# Reading a nanobody interface, swap by swap

The target is a tetratrico peptide repeat group 5 domain-containing protein from a marine sediment metagenome, and the sequence may cover only one domain.

Target: MPNLTEQKRKANELRKAGNCKEALLLYRNLWKETGDKFDGAGFLHCLRKLELFDEAIVLADELIVKYPNFQNAFFVLIDSNYS

Starting nanobody (VHH): QVQLQESGGGLVQAGGSLRLSCAASGYTYSIRFMGWYRQAPGKEREFVAAINRGGRAYYADSVKGRFTISRDNAKNTVYLQMNSLKPEDTAVYYCAAIEYGRPVRFYWGQGTQVTVSS

Here is the predicted structure of the unmutated complex.
């Protein structure tokens, strides 16, 4: 099994290549295992690109409370308030 | 514009329980979350638990299964039930209210001391 560092590299490569469907699977696990704000941001990016807005709102809320200065999560909440 | 009043801190033996309360007053309509953060001596303030207006709760990994946050929306009050307390839970516990906007704003209480003796 790939370690978390390898999963992070692969998830970032897939996201940058536009393959958010595959990247999402990796970011979901990375977020669960690490709680790192950048893994959460990648997860959130993929949820938004795949238009999974209900899940995006939940994740954005979690990012805000855990990382108070992480304003990127607020932009997702604005977009998703109308869904 | 939002005032927070905490209560319920104190001294307790390891394995014991405490219940913290925090009442919000003032302009509370735009408050999305209320929650608890804590700061031990020599450490940074860290997230403990938060609950949104709809009742969805979020916890730090270190407190999951031991702490429960709950909310009375009519009173703009949140509660933190802390069970199975450990000496490492010793900290000043701060209530927070979180207002979404540009920027996101945190309102903080004055803090209540929780001390867990071994």
């Amino acid at each position: 099994m790939p370690n978390l560092t390898e999963q992070k590299r692969k998830a970032n490569e897939l996201r940058k290549a536009g393959n958010c469907k595959e990247a999402l699977l990796l970011y979901r696990n990375l977020w669960k295992e690490t709680g790192d704000k950048f893994d959460g941001a990648g997860f959130l990016h993929c949820l938004r690109k795949l238009e999974l807005f209900d899940e995006a709102i939940v994740l954005a809320d979690e990012l805000i409370v855990k990382y108070p200065n992480f304003q990127n999560a607020f932009f997702v909440l604005i977009d998703s308030n109308y869904s | 514009q939002v005032q927070l009043q905490e209560s319920g801190g104190g001294l307790v033996q390891a394995g014991g329980s405490l219940r913290l309360s925090c009442a919000a007053s003032g302009y509370t309509y735009s408050i999305r979350f209320m929650g608890w953060y804590r700061q031990a001596p020599g450490k940074e303030r860290e997230f403990v638990a938060a609950i949104n207006r709809g009742g969805r709760a979020y916890y730090a990994d270190s407190v999951k299964g031991r702490f429960t946050i709950s909310r009375d929306n009519a009173k703009n009050t949140v509660y933190l039930q802390m069970n199975s307390l450990k000496p490492e839970d010793t900290a000043v516990y701060y209530c927070a209210a979180i207002e979404y906007g540009r920027p996101v704003r945190f309102y903080w209480g004055q803090g209540t001391q929780v001390t867990v003796s071994s």

The site is mostly helical, with the target's hydrophobic I64, V65 and F75 near its acidic D61 and E62 and a loop residue, P68. At the start, binder F33, F47 and A50 gather around target V65, binder R32 and Y100 make polar contacts with target D61, and CDR3 reaches target P68, Q71 and F75.

Structures and outcomes here are computed rather than measured, so every verdict on binding is a prediction from a modelled interface score. Each candidate is compared with the incumbent, the best design so far.

## 1. Position 98

Swapping I to L at position 98, in CDR3, gives a candidate that is inferior by the score. I98 only grazes target I64 and V65, yet with leucine the binder cannot be placed reliably. The two side chains are the same size, so branching may matter.

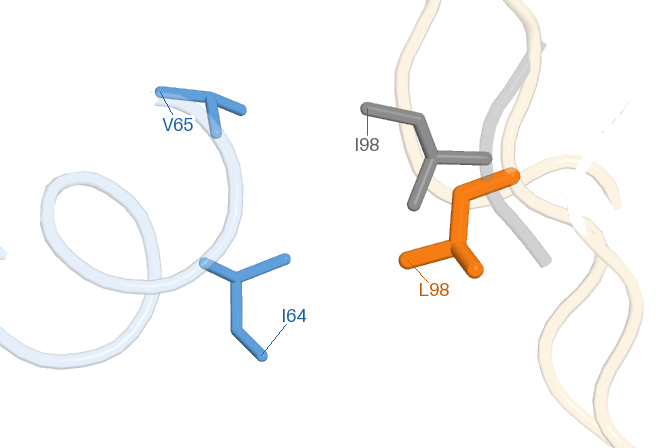
I to L at position 98, laid onto the earlier pose, with the old side chain gray, the new one orange and target I64 and V65 blue. Each close-up shows one of several predicted models, with close polar atoms joined by dashes; the description keeps to bonds found in a majority of the models.

## 2. Position 101

G to S at position 101, in CDR3, is superior by the score and enters the incumbent. Glycine has no stable target contact, whereas serine brushes target F75, and binder Y58 gains contact with target V65. Serine may help by limiting the loop's flexibility.

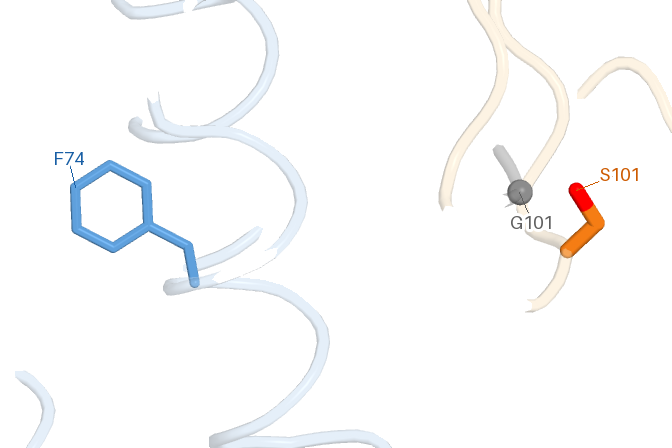
G to S at position 101, with target F74.

## 3. Position 106

With F to W at position 106, in CDR3, the candidate is far inferior by the score. F106 rests against target P68 and Q71, while the tryptophan version has no dependable pose. The larger ring may be hard to accommodate in this incumbent.

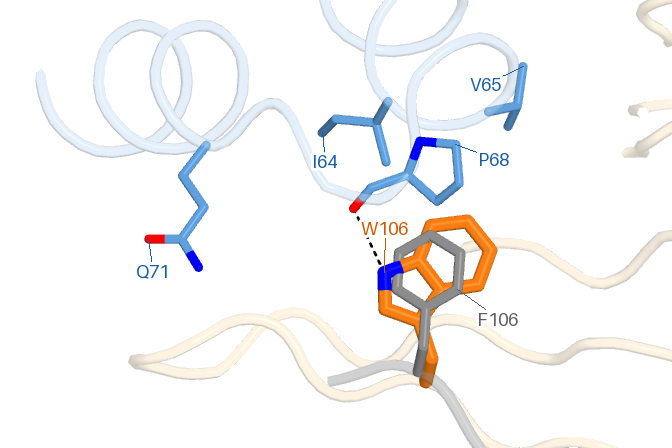
F to W at position 106, with target I64, V65, P68 and Q71.

## 4. Position 104

By the score, V to T at position 104 is far inferior. This CDR3 valine lies against target Q71 and F75 and has a backbone hydrogen bond to target N72. Threonine has a similar shape but leaves the pose uncertain, suggesting that a hydroxyl is unwelcome in place of a methyl group.

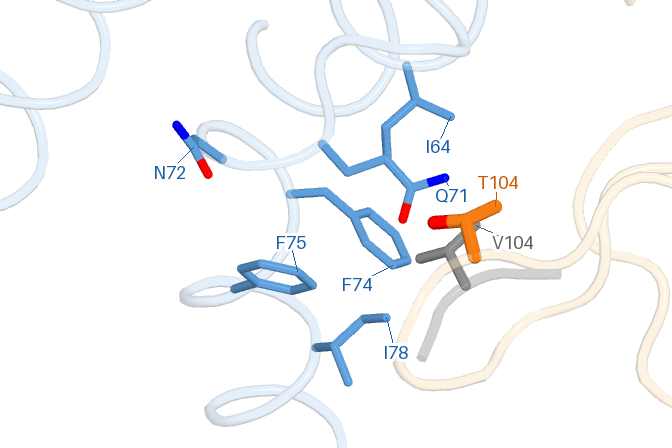
V to T at position 104, with target I64, Q71, N72, F74, F75 and I78.

## 5. Position 98 with S101

I to L at position 98, now alongside S101, is far inferior by the score. Isoleucine's light contact with target I64 and V65 again gives way to an unreliable placement. Its branch near the backbone may help shape CDR3.

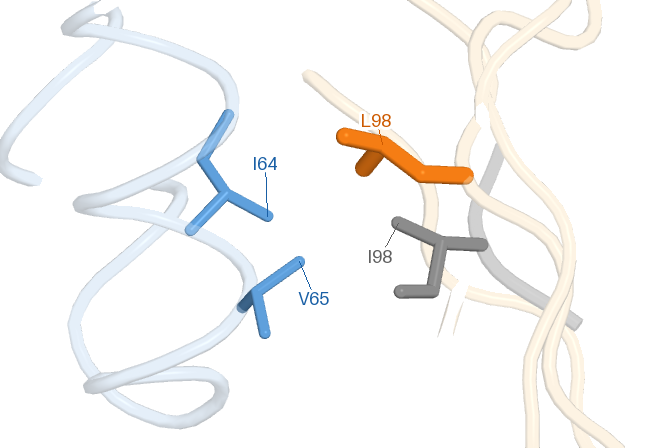
I to L at position 98, with target I64 and V65.

## 6. Position 33

The candidate with F to H at position 33, in CDR1, is far inferior by the score. F33 leans on target D61 and V65, and no clear binding arrangement emerges with histidine. A more polar ring is plausibly a poorer neighbour for the target's valine.

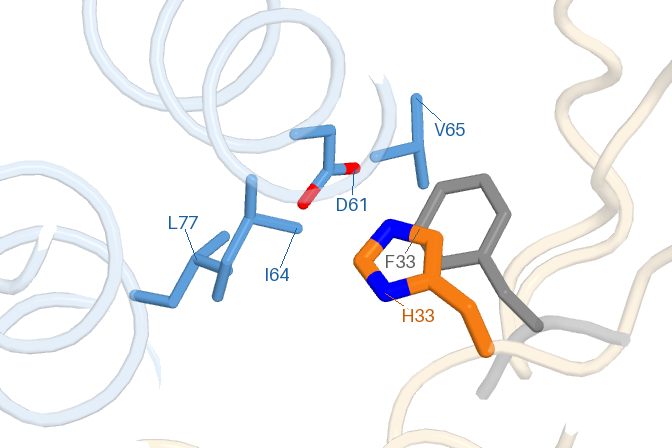
F to H at position 33, with target D61, I64, V65 and L77.

## 7. Position 103

P to G at position 103, in CDR3, is far inferior by the score. Proline hardly meets target N72, yet the pose becomes doubtful without it. In this incumbent, its contribution may be backbone stiffness, which glycine lacks.

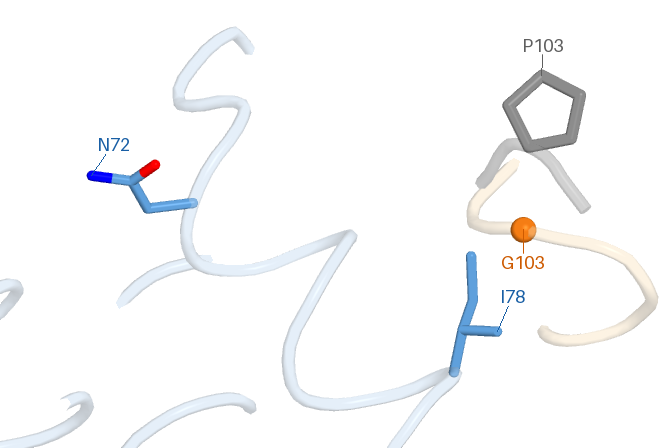
P to G at position 103, with target N72 and I78.

## 8. Position 103 again

Swapping P to T at position 103 is far inferior by the score. Proline's faint contact with target N72 is again replaced by an unsettled complex. Threonine is less flexible than glycine, but apparently cannot stand in for the ring here.

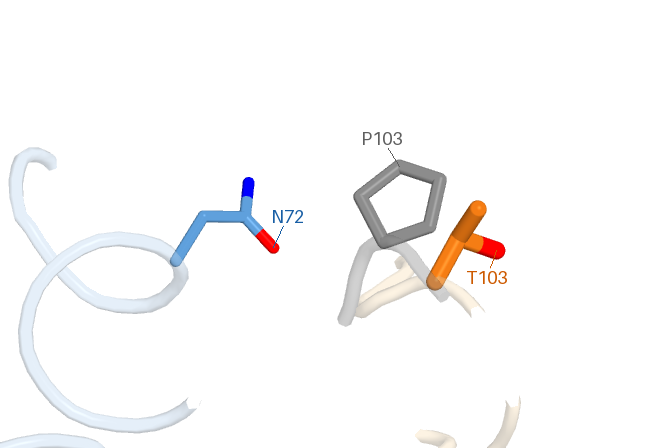
P to T at position 103, laid onto the earlier pose, with target N72.

## 9. Position 102

With R to Y at position 102, in CDR3, the candidate is far inferior by the score. The incumbent's R102 forms a salt bridge with target D79. Neutral tyrosine cannot supply that charge pairing, which may be why no trustworthy pose appears.

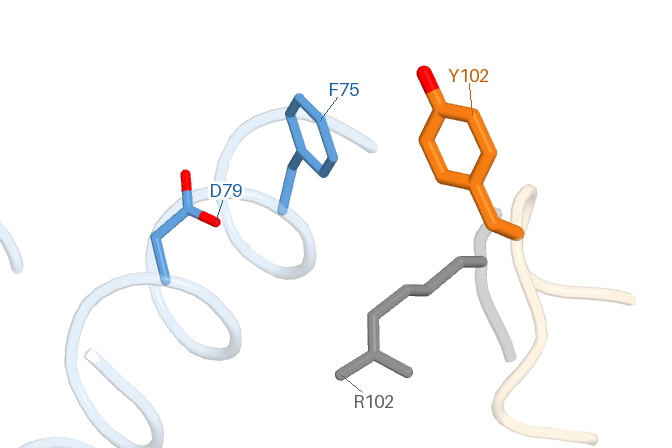
R to Y at position 102, with target F75 and D79.

## 10. Position 58

Y to E at position 58, in CDR2, is far inferior by the score. The tyrosine ring lies against target E62 and V65, while the glutamate version cannot be positioned with confidence. The swap removes aromatic surface and probably brings negative charge too near target D61 and E62.

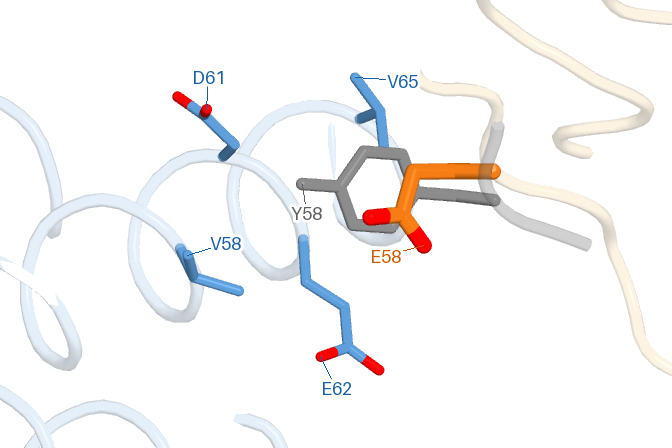
Y to E at position 58, with target V58, D61, E62 and V65.

## 11. Positions 56, 58 and 100

Together, R to K at position 56, Y to N at position 58 and Y to D at position 100 are far inferior by the score. In the incumbent, R56 skims target V58, Y58 meets target E62 and V65, and Y100 hydrogen-bonds to target D61 while covering target I64 and F75. The candidate has no reliable pose. Lost rings and repulsion from target D61 are plausible causes, but no swap is isolated.

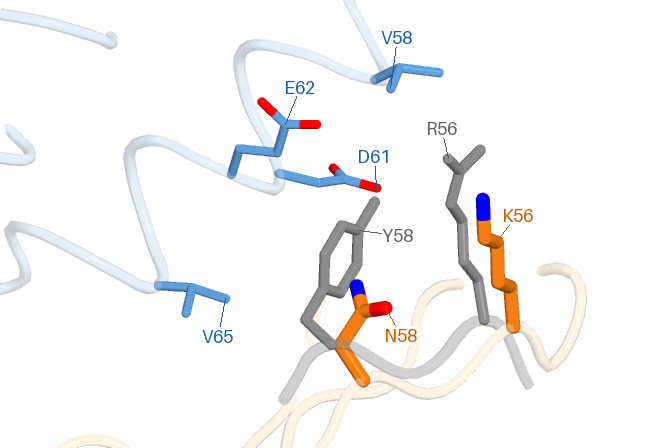
Y to N at position 58 and R to K at position 56, with target V58, D61, E62 and V65.

## 12. Position 33 again

By the score, F to W at position 33 is inferior. Where phenylalanine touches target D61 and V65, tryptophan hydrogen-bonds to target D61 and presses against target I64 and V65. The binder also shifts to a different pose, so fitting the larger ring may cost more than the new bond returns.

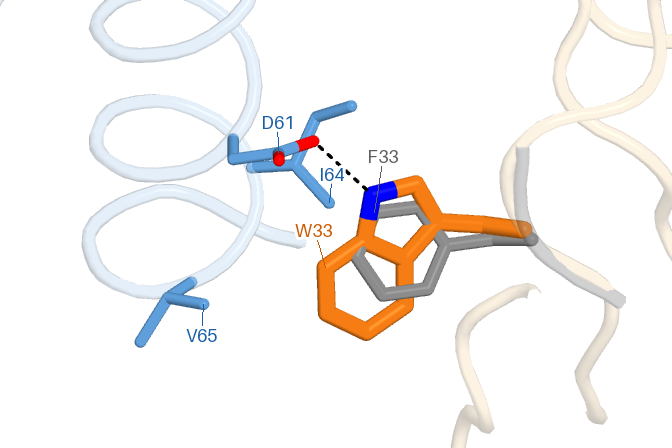
F to W at position 33, with the old binder laid onto the new pose and target D61, I64 and V65.

## 13. Position 100

Y to I at position 100, in CDR3, is inferior by the score. Isoleucine keeps contact with target I64 and trades target F75 for L77, while binder R56 settles against target V58. The hydrogen bond to target D61 disappears, suggesting that hydrophobic contact is only part of tyrosine's job.

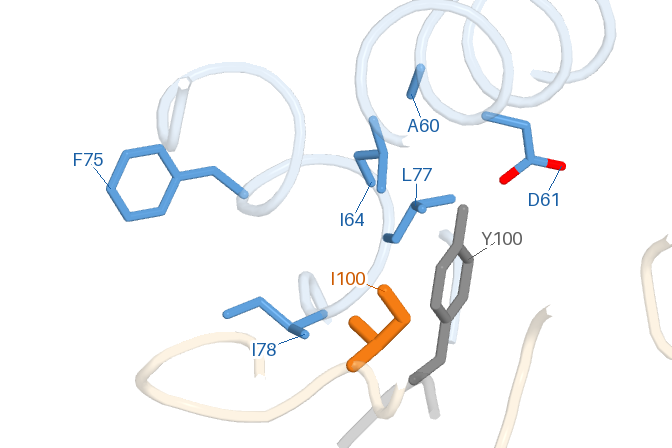
Y to I at position 100, with target A60, D61, I64, F75, L77 and I78.

## 14. Positions 98, 101 and 106

The candidate combining I to V at position 98, S to N at position 101 and F to V at position 106 is far inferior by the score. I98 and S101 touch the target only lightly, whereas F106 sits against target P68 and Q71. The new pose is uncertain, and although smaller side chains at 98 and 106 could leave gaps, blame cannot be assigned.

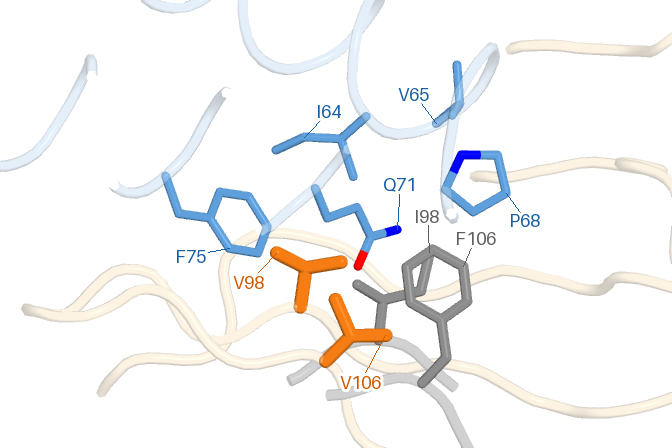
F to V at position 106 and I to V at position 98, with target I64, V65, P68, Q71 and F75.

## 15. Positions 56, 58 and 106

R to Y at position 56, Y to W at position 58 and F to L at position 106 are jointly inferior by the score. Y56 loses arginine's slight contact with target V58, W58 meets target D61 instead of E62 and V65, and L106 merely brushes target P68 and N69. Binder I98 closes on target I64, but framework F47 loses target K66. The scattered losses may outweigh the gains.

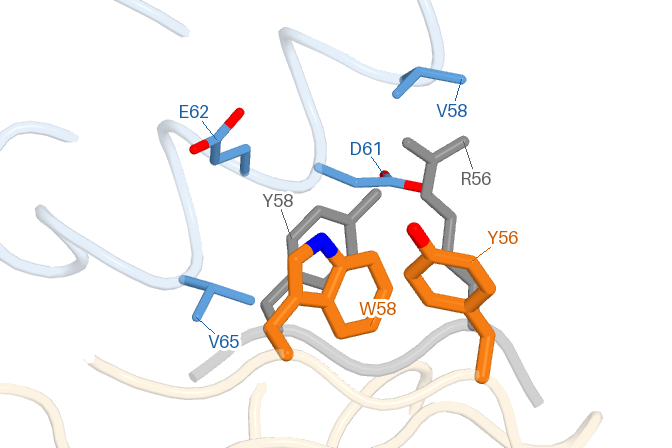
Y to W at position 58 and R to Y at position 56, with target V58, D61, E62 and V65.

## 16. Position 58 again

Y to F at position 58 is superior by the score and joins S101 in the incumbent. The ring keeps target E62 and V65 and adds target D61, while binder R56 makes firmer contact with target V58. Removing the hydroxyl may let the ring sit more snugly along the helix.

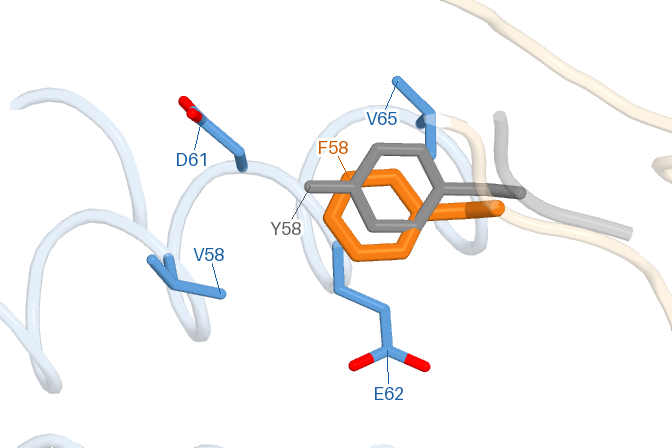
Y to F at position 58, with target V58, D61, E62 and V65.

## 17. Positions 33, 103 and 106

Combining F to V at position 33, P to G at position 103 and F to W at position 106 is superior by the score, and all three swaps carry forward. V33 keeps target D61 but releases target V65, and G103 grazes target F75 instead of N72. W106 stays on target P68 and hydrogen-bonds to target Q71, which phenylalanine's ring cannot do.

Elsewhere, binder R32 moves from target Y82 onto target I57 and D61, and binder N52 gains a hydrogen bond to target D61. Binder F58 and I98 lose contact with target V65.

G103 and W106 are each far inferior alone in an earlier incumbent, so context matters. A looser loop may accommodate tryptophan, or valine may make room near target D61, but no single swap can take the credit.

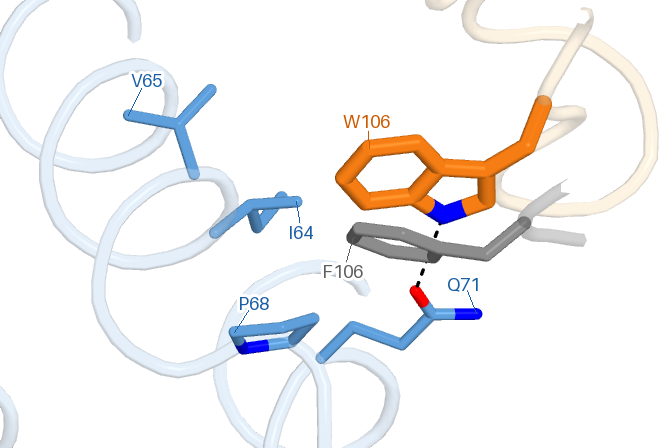
F to W at position 106, with target I64, V65, P68 and Q71.

## 18. Positions 56, 100 and 102

With R to L at position 56, Y to V at position 100 and R to F at position 102, the candidate is far inferior by the score. L56 retains target V58, and position 102 stays peripheral. Y100 spans target I57, I64, F75 and I78 and hydrogen-bonds to target D61, whereas V100 scarcely reaches target I64 and L77. Binder V33 gains target V65, but binder R32 loses target I57. Losing tyrosine is the likeliest cause, consistent with candidate 13, though it is not isolated here.

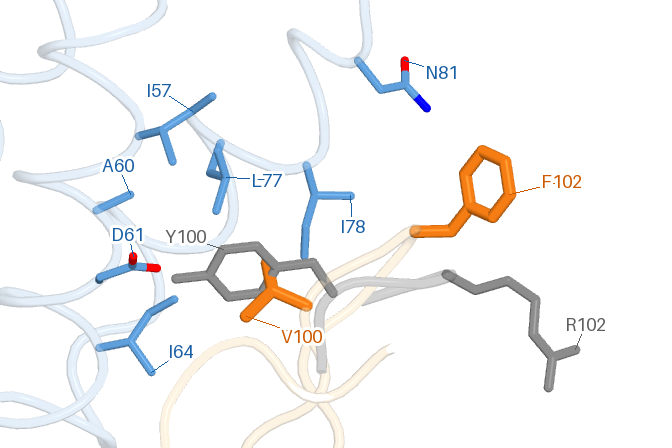
Y to V at position 100 and R to F at position 102, with target I57, A60, D61, I64, L77, I78 and N81.

## What the predictions favor

Candidate 17 is the overall best, carrying V33, F58, S101, G103 and W106. It is far superior to the start by the score, and its interface is predicted with confidence.

Final nanobody: QVQLQESGGGLVQAGGSLRLSCAASGYTYSIRVMGWYRQAPGKEREFVAAINRGGRAFYADSVKGRFTISRDNAKNTVYLQMNSLKPEDTAVYYCAAIEYSRGVRWYWGQGTQVTVSS

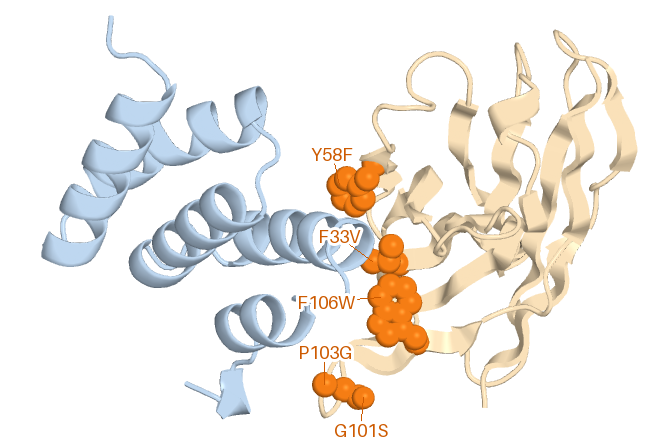
The final complex, with the target pale blue, the binder pale orange and side chains that differ from the start as orange spheres.

The predictions favor polar partners for target D61, supplied by binder R32, N52 and Y100, with hydrophobic cover nearby. Tyrosine at binder position 100 serves both purposes. Binder F47 and A50 cover target V65, binder Y37 hydrogen-bonds to its backbone, and binder R56 rests on target V58, though none of these is varied alone.

They also favor phenylalanine at binder position 58, nonpolar valine at 104, serine over glycine at 101, and an aromatic ring at 106 against target P68. V33, G103 and W106 are supported only as a set. The swaps to avoid on this evidence are leucine at 98, histidine or tryptophan at 33, an acid at 58, an aliphatic residue at 100, threonine at 103 or 104, and tyrosine at 102 where arginine pairs with target D79.